Client: How does a binder grip a helical surface where exposed leucines lie among charged side chains? That is the problem posed by this site on PhoU, the phosphate-specific transport system accessory protein from Bacillota.

The target sequence is: MRKTFDAELQELNAEMIDMAAAAEDVIDAVTQSLTSADHDAAKGAVEMTKHMDQMERDIENRCLRLLLQQQPVARDLRTISAALKMVTDLQRIGDQCANIAELSGLLGNPGSSQAMKDIRTMSQKAGIMVKRSIFAYANRDTSSAREVVDLDDEVDRLFQAVKHELVELIVNNRGEADQAIDLIIIAKYLERIADHAVNIAQWAIYCVTGELAG

My starting nanobody is: QVQLVESGGGLVQPGGSLRLSCVASGFTFSGDNDYVMGWFRQAPGKEREGLSLIRLFHGGRTSYSDSVKGRFTISRDNAKNTVYLQMNSLKPEDTAVYYCVAYYLGLGLDPTYWGQGTQVTVSS

Predicted complex (target, then binder):
Amino acid sequence: MRKTFDAELQELNAEMIDMAAAAEDVIDAVTQSLTSADHDAAKGAVEMTKHMDQMERDIENRCLRLLLQQQPVARDLRTISAALKMVTDLQRIGDQCANIAELSGLLGNPGSSQAMKDIRTMSQKAGIMVKRSIFAYANRDTSSAREVVDLDDEVDRLFQAVKHELVELIVNNRGEADQAIDLIIIAKYLERIADHAVNIAQWAIYCVTGELAG
Amino acid sequence: QVQLVESGGGLVQPGGSLRLSCVASGFTFSGDNDYVMGWFRQAPGKEREGLSLIRLFHGGRTSYSDSVKGRFTISRDNAKNTVYLQMNSLKPEDTAVYYCVAYYLGLGLDPTYWGQGTQVTVSS
Repeated sequence: MRKTFDAELQELNAEMIDMAAAAEDVIDAVTQSLTSADHDAAKGAVEMTKHMDQMERDIENRCLRLLLQQQPVARDLRTISAALKMVTDLQRIGDQCANIAELSGLLGNPGSSQAMKDIRTMSQKAGIMVKRSIFAYANRDTSSAREVVDLDDEVDRLFQAVKHELVELIVNNRGEADQAIDLIIIAKYLERIADHAVNIAQWAIYCVTGELAG
Repeated sequence: QVQLVESGGGLVQPGGSLRLSCVASGFTFSGDNDYVMGWFRQAPGKEREGLSLIRLFHGGRTSYSDSVKGRFTISRDNAKNTVYLQMNSLKPEDTAVYYCVAYYLGLGLDPTYWGQGTQVTVSS
């Protein structure tokens, strides 16, 4: 029945929005655990990523059910295929957050260095990018999706700045080398989160236009 | 040029089993691909009914309609570029033409490919 199919598409969009909100919440939680040495926030973040795994399974099952129930027209097929691709990126964002949470549990107090300020900014921008990329998909808004791509340039610049700052710390202060290396790894995970948000934004553009941005 | 060729249909008694095969050409299962494949059927005078799908990328997740869940099993053989439908506990209401389908979910094109169909008849 066409009304049932449309209702399931509507629920798919709602589930995608909910999963993006969960991803943003996890990013915020791991950022809190880093900047305030809050190891309980890190444990909470890991539990949140388990919920995202179930959200991924539910979304995938709905996408296959939609394909099974109806022969979708081209626009609907792009919506379903984009969701199947995006949900993988969202789940991998959760994995990167779990990795950050594990490393934050091993860190001492990282202080308030410029590198930590830049890591916090990277995290805030990554969270915005994830939320905006899924809302661009749900609203068929290619302009918002292109803004997500522009935000990635800033995350890339911040990563290079963080890497430079932490290398200088290692050179000048050998006793902090292990912690500095862990912080570089955390910054790399945040850069990967931003890369996944770019992938989501590109699928949102594809959903609307039928082509990836060239 | 994706082509799907079904085989394995025929006449079977109620309670019996059949295994349908769908050989795909024009792409490979074992490489990166963007296909979801599966089976639909159409009984005389009825609408085409989806039975089962298998995602050929990212881990091979499957889905089943309620009408066949527990009786039918979809599977694949990557080396043979083939998707199977194992049909058990067949009933007269399973009599239909069975079609293999492939949904292409990649970039630039959105075609759905269908096989020619294979007849399954369940009667005593």

Consultant: It has to cover the greasy patches while leaving the charges paired or in water. At the start, binder Val36, Phe40 and Leu53 cover a patch formed by target Leu64, Leu67 and Leu68. Binder Asp34 pairs with target Lys85, binder Arg55 and Arg61 pair with target Glu60, and the CDR3 loop reaches target Tyr206. Numbering is sequential along each chain, with no antibody scheme. All structures and binding outcomes here are computed predictions, not measurements.

Client: What does Asp110Thr do in CDR3?

Consultant: Asp110 only grazes target Ala74 and Leu77. The swap is expected to help, so this mutant becomes the reference, the design that further swaps build on and are compared with. Thr110 and binder Tyr103 now rest against target Leu77, and the backbone of binder Leu105 hydrogen-bonds to target Ser81. Threonine probably suits a leucine neighbour better than a carboxylate does.

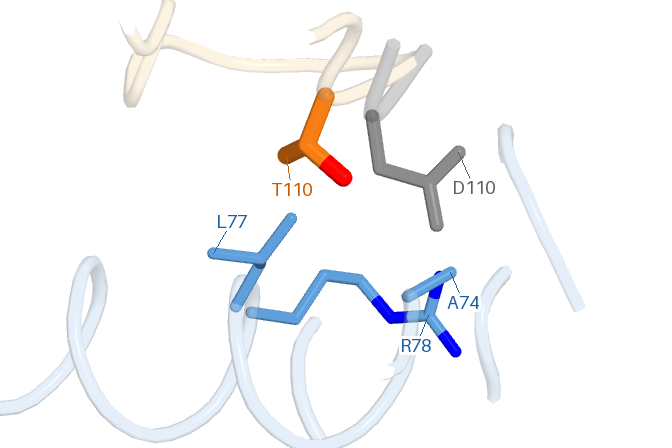
Asp110Thr, with the old side chain in gray, the new one in orange, and target Ala74, Leu77 and Arg78 in blue. The close-ups each come from a single predicted structure, whose polar contacts are dashed; the text follows the consensus of the predictions, so the two can differ.

Client: What about Gly108Glu in the same loop?

Consultant: The backbone of Gly108 hydrogen-bonds to target Tyr206. The predicted effect is negative. Glutamate loses that bond and hardly meets the tyrosine, although binder Leu109 gains contact with target Arg78. An unpaired charge is probably a poor exchange.

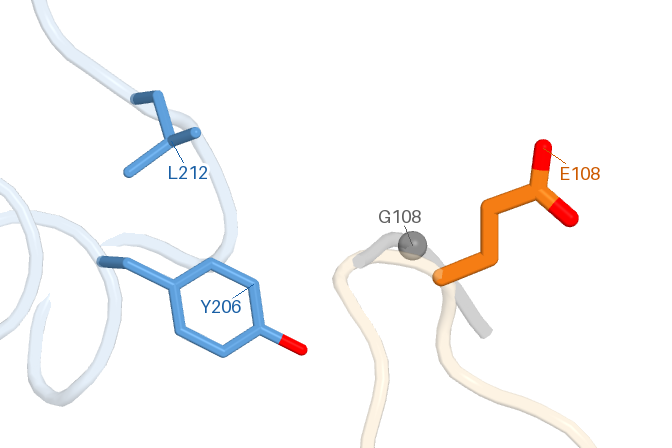
Gly108Glu beside target Tyr206 and Leu212.

Client: And Gly108Phe?

Consultant: This replaces the same glycine bonded to target Tyr206, and no real change is expected, so Gly108 stays. The ring lies against target Gly210, Glu211 and Leu212, which may make up for the lost bond as glutamate cannot.

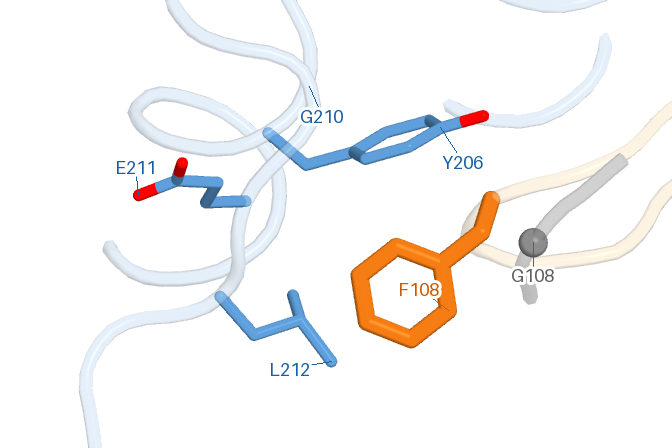
Gly108Phe with target Tyr206, Gly210, Glu211 and Leu212.

Client: How does Phe57Trp fare in CDR2?

Consultant: In the reference, Phe57 brushes target Leu84 and Lys85. The predicted effect is neutral, and phenylalanine remains. Tryptophan sits more fully against Leu84, but apparently that extra contact brings no net benefit.

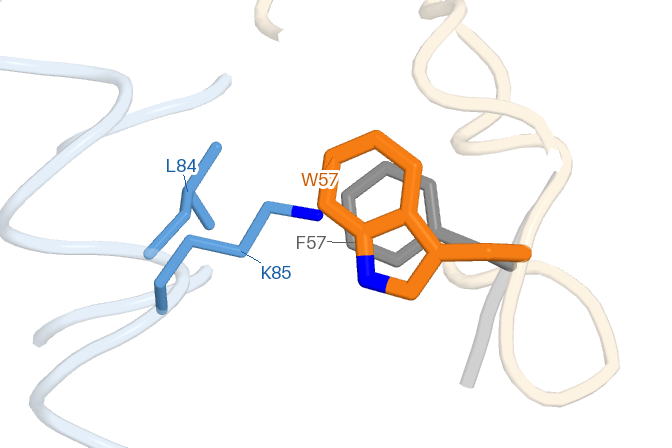
Phe57Trp near target Leu84 and Lys85.

Client: What happens with Thr62Trp?

Consultant: Thr62, also in CDR2, lightly contacts target Asn61 and Leu64. The swap is expected neither to help nor to hurt, and is not kept. Even the large indole only skims Leu64, suggesting a position at the margin of the interface.

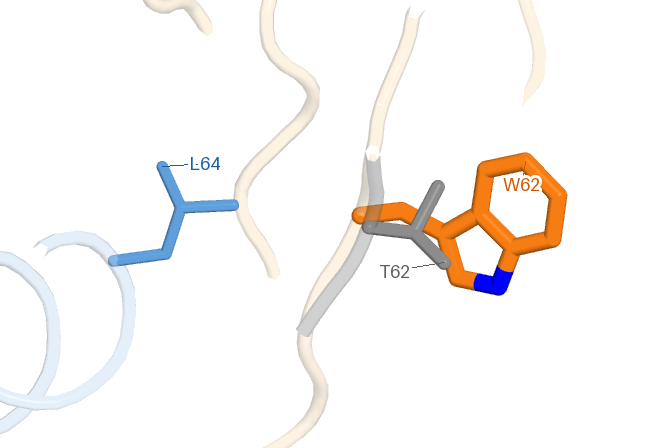
Thr62Trp beside target Leu64.

Client: Suppose a CDR2 charge is reversed, with Arg55Glu?

Consultant: Arg55 lies against target Glu60 and forms a salt bridge with it. Predicted binding is about the same, and arginine stays. Glu55 puts a like charge near Glu60 but also contacts target Leu64. That contact may compensate, or the salt bridge may be worth little.

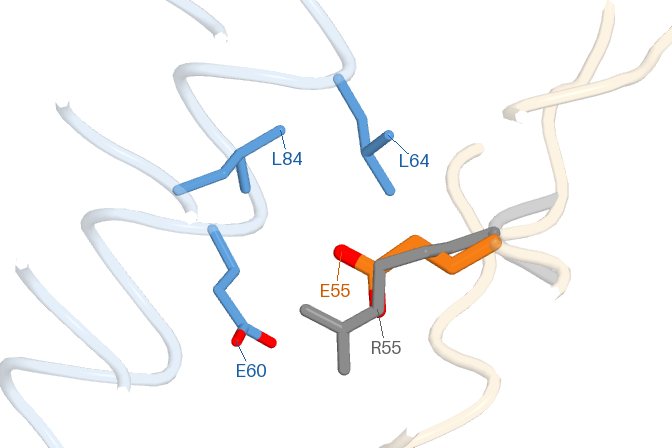
Arg55Glu with target Glu60, Leu64 and Leu84.

Client: What does Gly106Ala do in CDR3?

Consultant: Gly106 makes only faint contact with target Ser81 and Tyr206. The predicted effect is strongly positive, and this mutant, carrying Ala106 and Thr110, becomes the reference.

Alanine itself merely grazes target Trp203, but the interface shifts around it. Binder Arg55 and Leu105 settle against target Leu84, and Arg55 hydrogen-bonds to its backbone. Meanwhile, binder Val36 leaves target Leu67, binder Phe40 leaves target Leu68, and binder Tyr103 loses its hydrogen bond to the Leu67 backbone. The methyl group's own contact hardly explains so large a gain. Since glycine is unusually flexible, replacing it may steady the loop in a shape that seats the binder better.

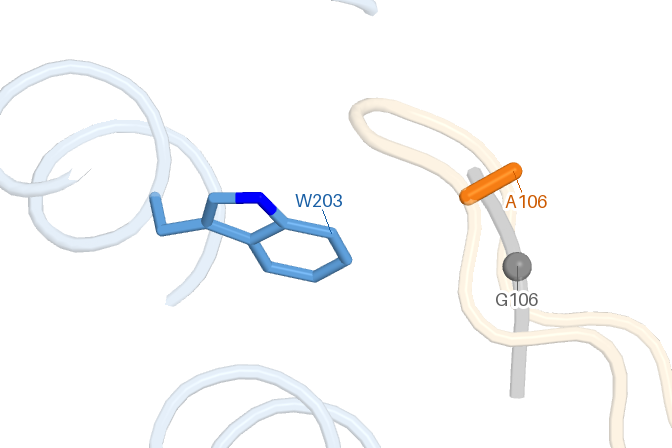
Gly106Ala next to target Trp203.

Client: What does Phe57Trp do on this reference?

Consultant: Here Phe57 just reaches target Arg92. The swap is now expected to hurt, so it is dropped. Tryptophan presses against target Leu84 and Lys85, while binder Arg55 loses its contact and hydrogen bond with Leu84. Binder Arg61 also moves away from the like charge of target Arg57, evidently without rescuing the mutant. The indole may crowd the rearranged interface, which would explain why a previously harmless swap now carries a cost.

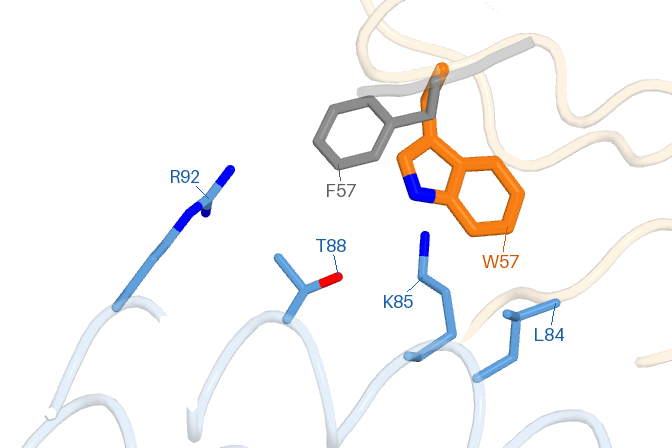
Phe57Trp among target Leu84, Lys85, Thr88 and Arg92.

Client: How about a larger side chain in CDR3, with Ala106Ile?

Consultant: Ala106 has just that glancing contact with target Trp203. The predicted effect is neutral, so alanine is retained. Isoleucine touches Trp203 no more firmly, which fits the idea that replacing glycine matters more here than side-chain size.

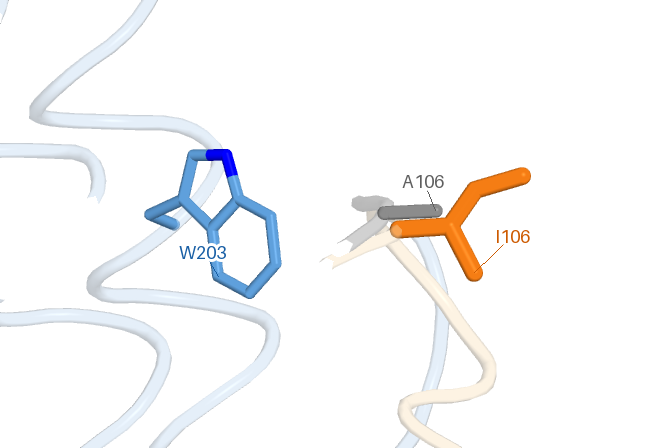
Ala106Ile next to target Trp203.

Client: And Thr112Ile, further along that loop?

Consultant: Thr112 sits at the fringe of target Leu77. The swap is expected to make little difference and is not carried forward. Isoleucine does nestle against the leucine, and the contacts do not explain why this hydrophobic match earns nothing.

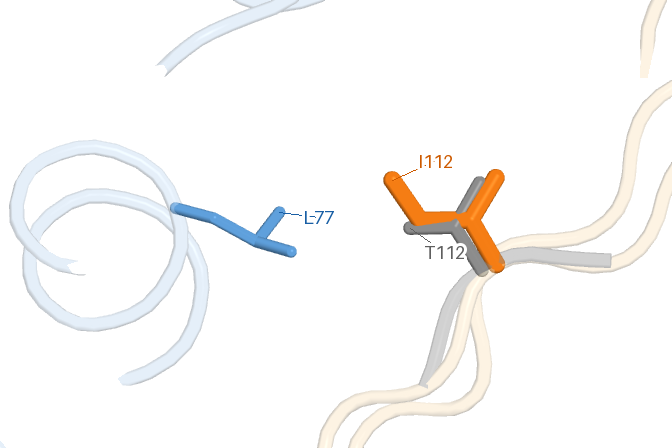
Thr112Ile beside target Leu77.

Client: What comes of exchanging isomers, with Leu107Ile?

Consultant: Leu107 in CDR3 lies against target Gln202, Trp203 and Tyr206. This swap is expected to hurt. Isoleucine keeps those partners and adds target Leu212, while binder Phe40 regains target Leu68, so lost contacts do not account for it. Branching next to the backbone may fit the aromatic surface or the loop's shape less well.

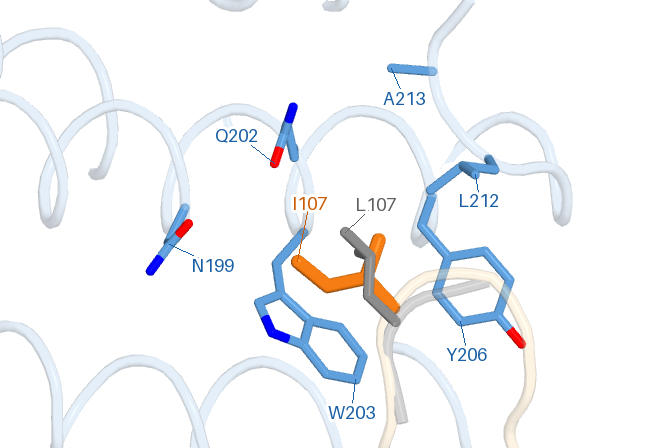
Leu107Ile with target residues including Gln202, Trp203, Tyr206 and Leu212.

Client: And Leu107Pro?

Consultant: The starting point is again leucine against target Gln202, Trp203 and Tyr206. The predicted effect is strongly negative, and Leu107 stays. Proline contacts target Trp203, Tyr206 and Leu212 but not Gln202, and binder Thr110 comes away from Trp203. Binder Val36 regains target Leu67, and binder Tyr103 again bonds to that residue's backbone. Proline's ring restricts the backbone and may distort the loop. Together, these mutants suggest that leucine's shape matters beyond its greasiness.

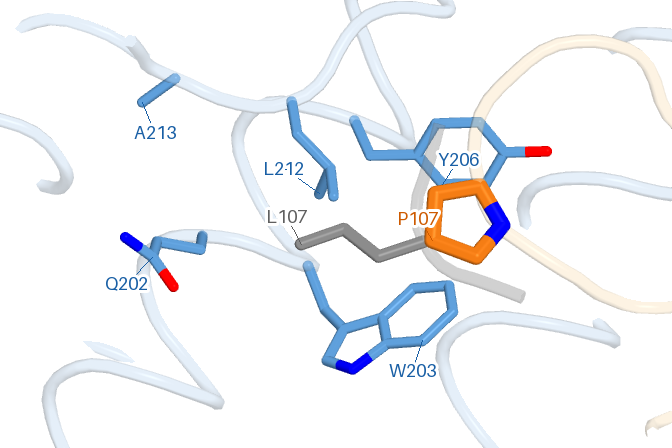
Leu107Pro with target Gln202, Trp203, Tyr206, Leu212 and Ala213.

Client: Back in CDR2, what does Phe57Tyr do?

Consultant: Phe57 has only its light touch on target Arg92. No appreciable change is predicted, so the reference stands. Tyrosine hydrogen-bonds to Arg92, but such a bond may simply replace ones that both groups make with water.

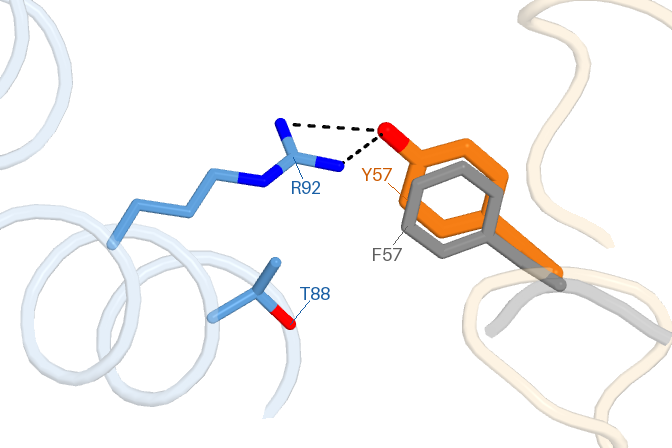
Phe57Tyr near target Thr88 and Arg92.

Client: What about Arg55Asn?

Consultant: Arg55 now forms a salt bridge with target Glu60, lies against target Leu84, and hydrogen-bonds to the Leu84 backbone and target Thr88. The predicted effect is neutral, and arginine is kept. Asparagine makes just a hydrogen bond to Glu60. Binder Leu53 takes over from binder Arg61 against target Leu64, and binder Phe57 meets target Lys85, so neighbouring adjustments may absorb the loss.

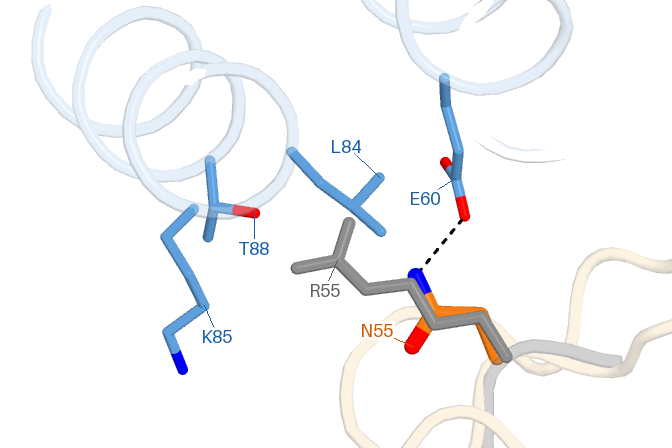
Arg55Asn with target Glu60, Leu84, Lys85 and Thr88.

Client: And if Phe57Asn removes the nearby ring?

Consultant: That ring only skirts target Arg92. The swap is expected to leave binding much as it is, and is not adopted. Asparagine finds no lasting target contact, suggesting that the ring contributes little in this reference.

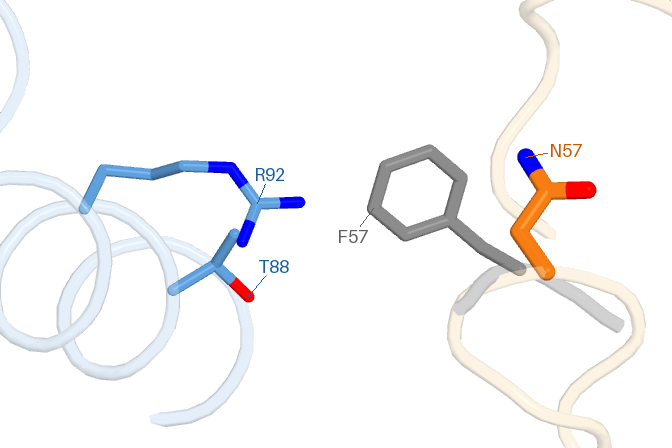
Phe57Asn near target Thr88 and Arg92.

Client: How does Arg55Lys compare with the reference?

Consultant: It replaces the arginine that links target Glu60, Leu84 and Thr88. The prediction is essentially level, so Arg55 remains. Lysine keeps the salt bridge and lies against Glu60 and Leu84, without arginine's hydrogen bonds to Leu84 and Thr88. Binder Leu53 gains target Leu64 and binder Phe57 gains target Lys85, perhaps compensating again.

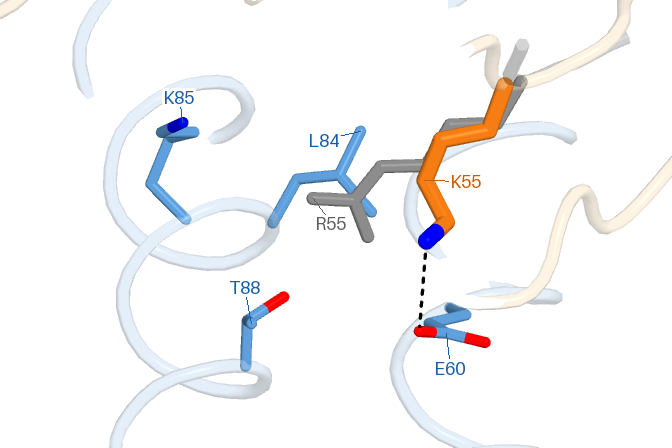
Arg55Lys with target Glu60, Leu84, Lys85 and Thr88.

Client: What does His58Gly do?

Consultant: His58 in CDR2 makes marginal contact with target Glu56 and Gln91. The predicted effect is neutral, and histidine stays. Glycine has no persistent contact with the target, so the histidine probably bears little of the load.

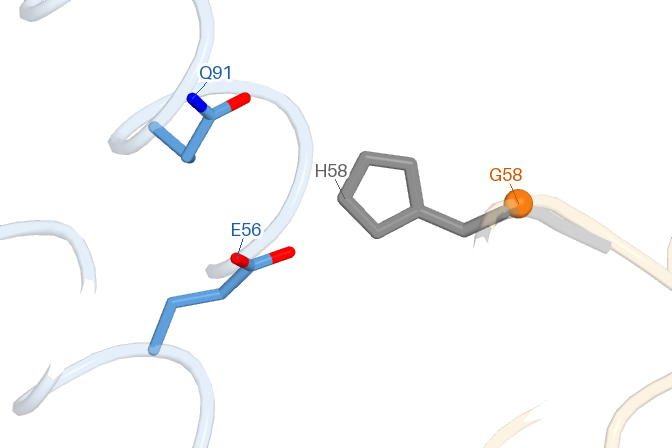
His58Gly near target Glu56 and Gln91.

Client: Which design comes out best overall?

Consultant: The one carrying Asp110Thr and Gly106Ala. Their combined predicted effect is strongly positive relative to the start, and the interface is modelled with confidence.

Its sequence is: QVQLVESGGGLVQPGGSLRLSCVASGFTFSGDNDYVMGWFRQAPGKEREGLSLIRLFHGGRTSYSDSVKGRFTISRDNAKNTVYLQMNSLKPEDTAVYYCVAYYLALGLTPTYWGQGTQVTVSS

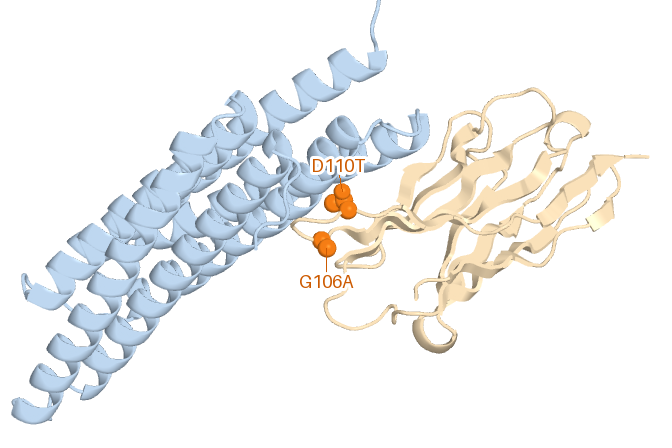
The whole final complex, with the target in pale blue, the binder in pale orange, and the side chains that differ from the start as orange spheres.

Client: So what does this target want from a binder?

Consultant: The predictions favor a well-shaped CDR3 against target Trp203 and Tyr206. That means alanine or isoleucine instead of glycine at binder position 106, leucine at 107, and threonine instead of aspartate at 110. In the final model, Thr110 has shifted from target Leu77 to lie against both aromatic rings and hydrogen-bond to Tyr206.

Binder Val36, Leu53, Tyr103 and Leu105 cover the target's leucines, while binder Asp34 and Arg61 pair with target Lys85 and Glu60, though no swap tests these positions. Binder positions 55, 57, 58, 62 and 112 look more tolerant, and added contacts there bring no predicted gain.

The predictions argue against glutamate at binder position 108, isoleucine and especially proline at 107, and tryptophan at 57 once Ala106 is present. They favor loop shape and side-chain fit over simply touching more of the target.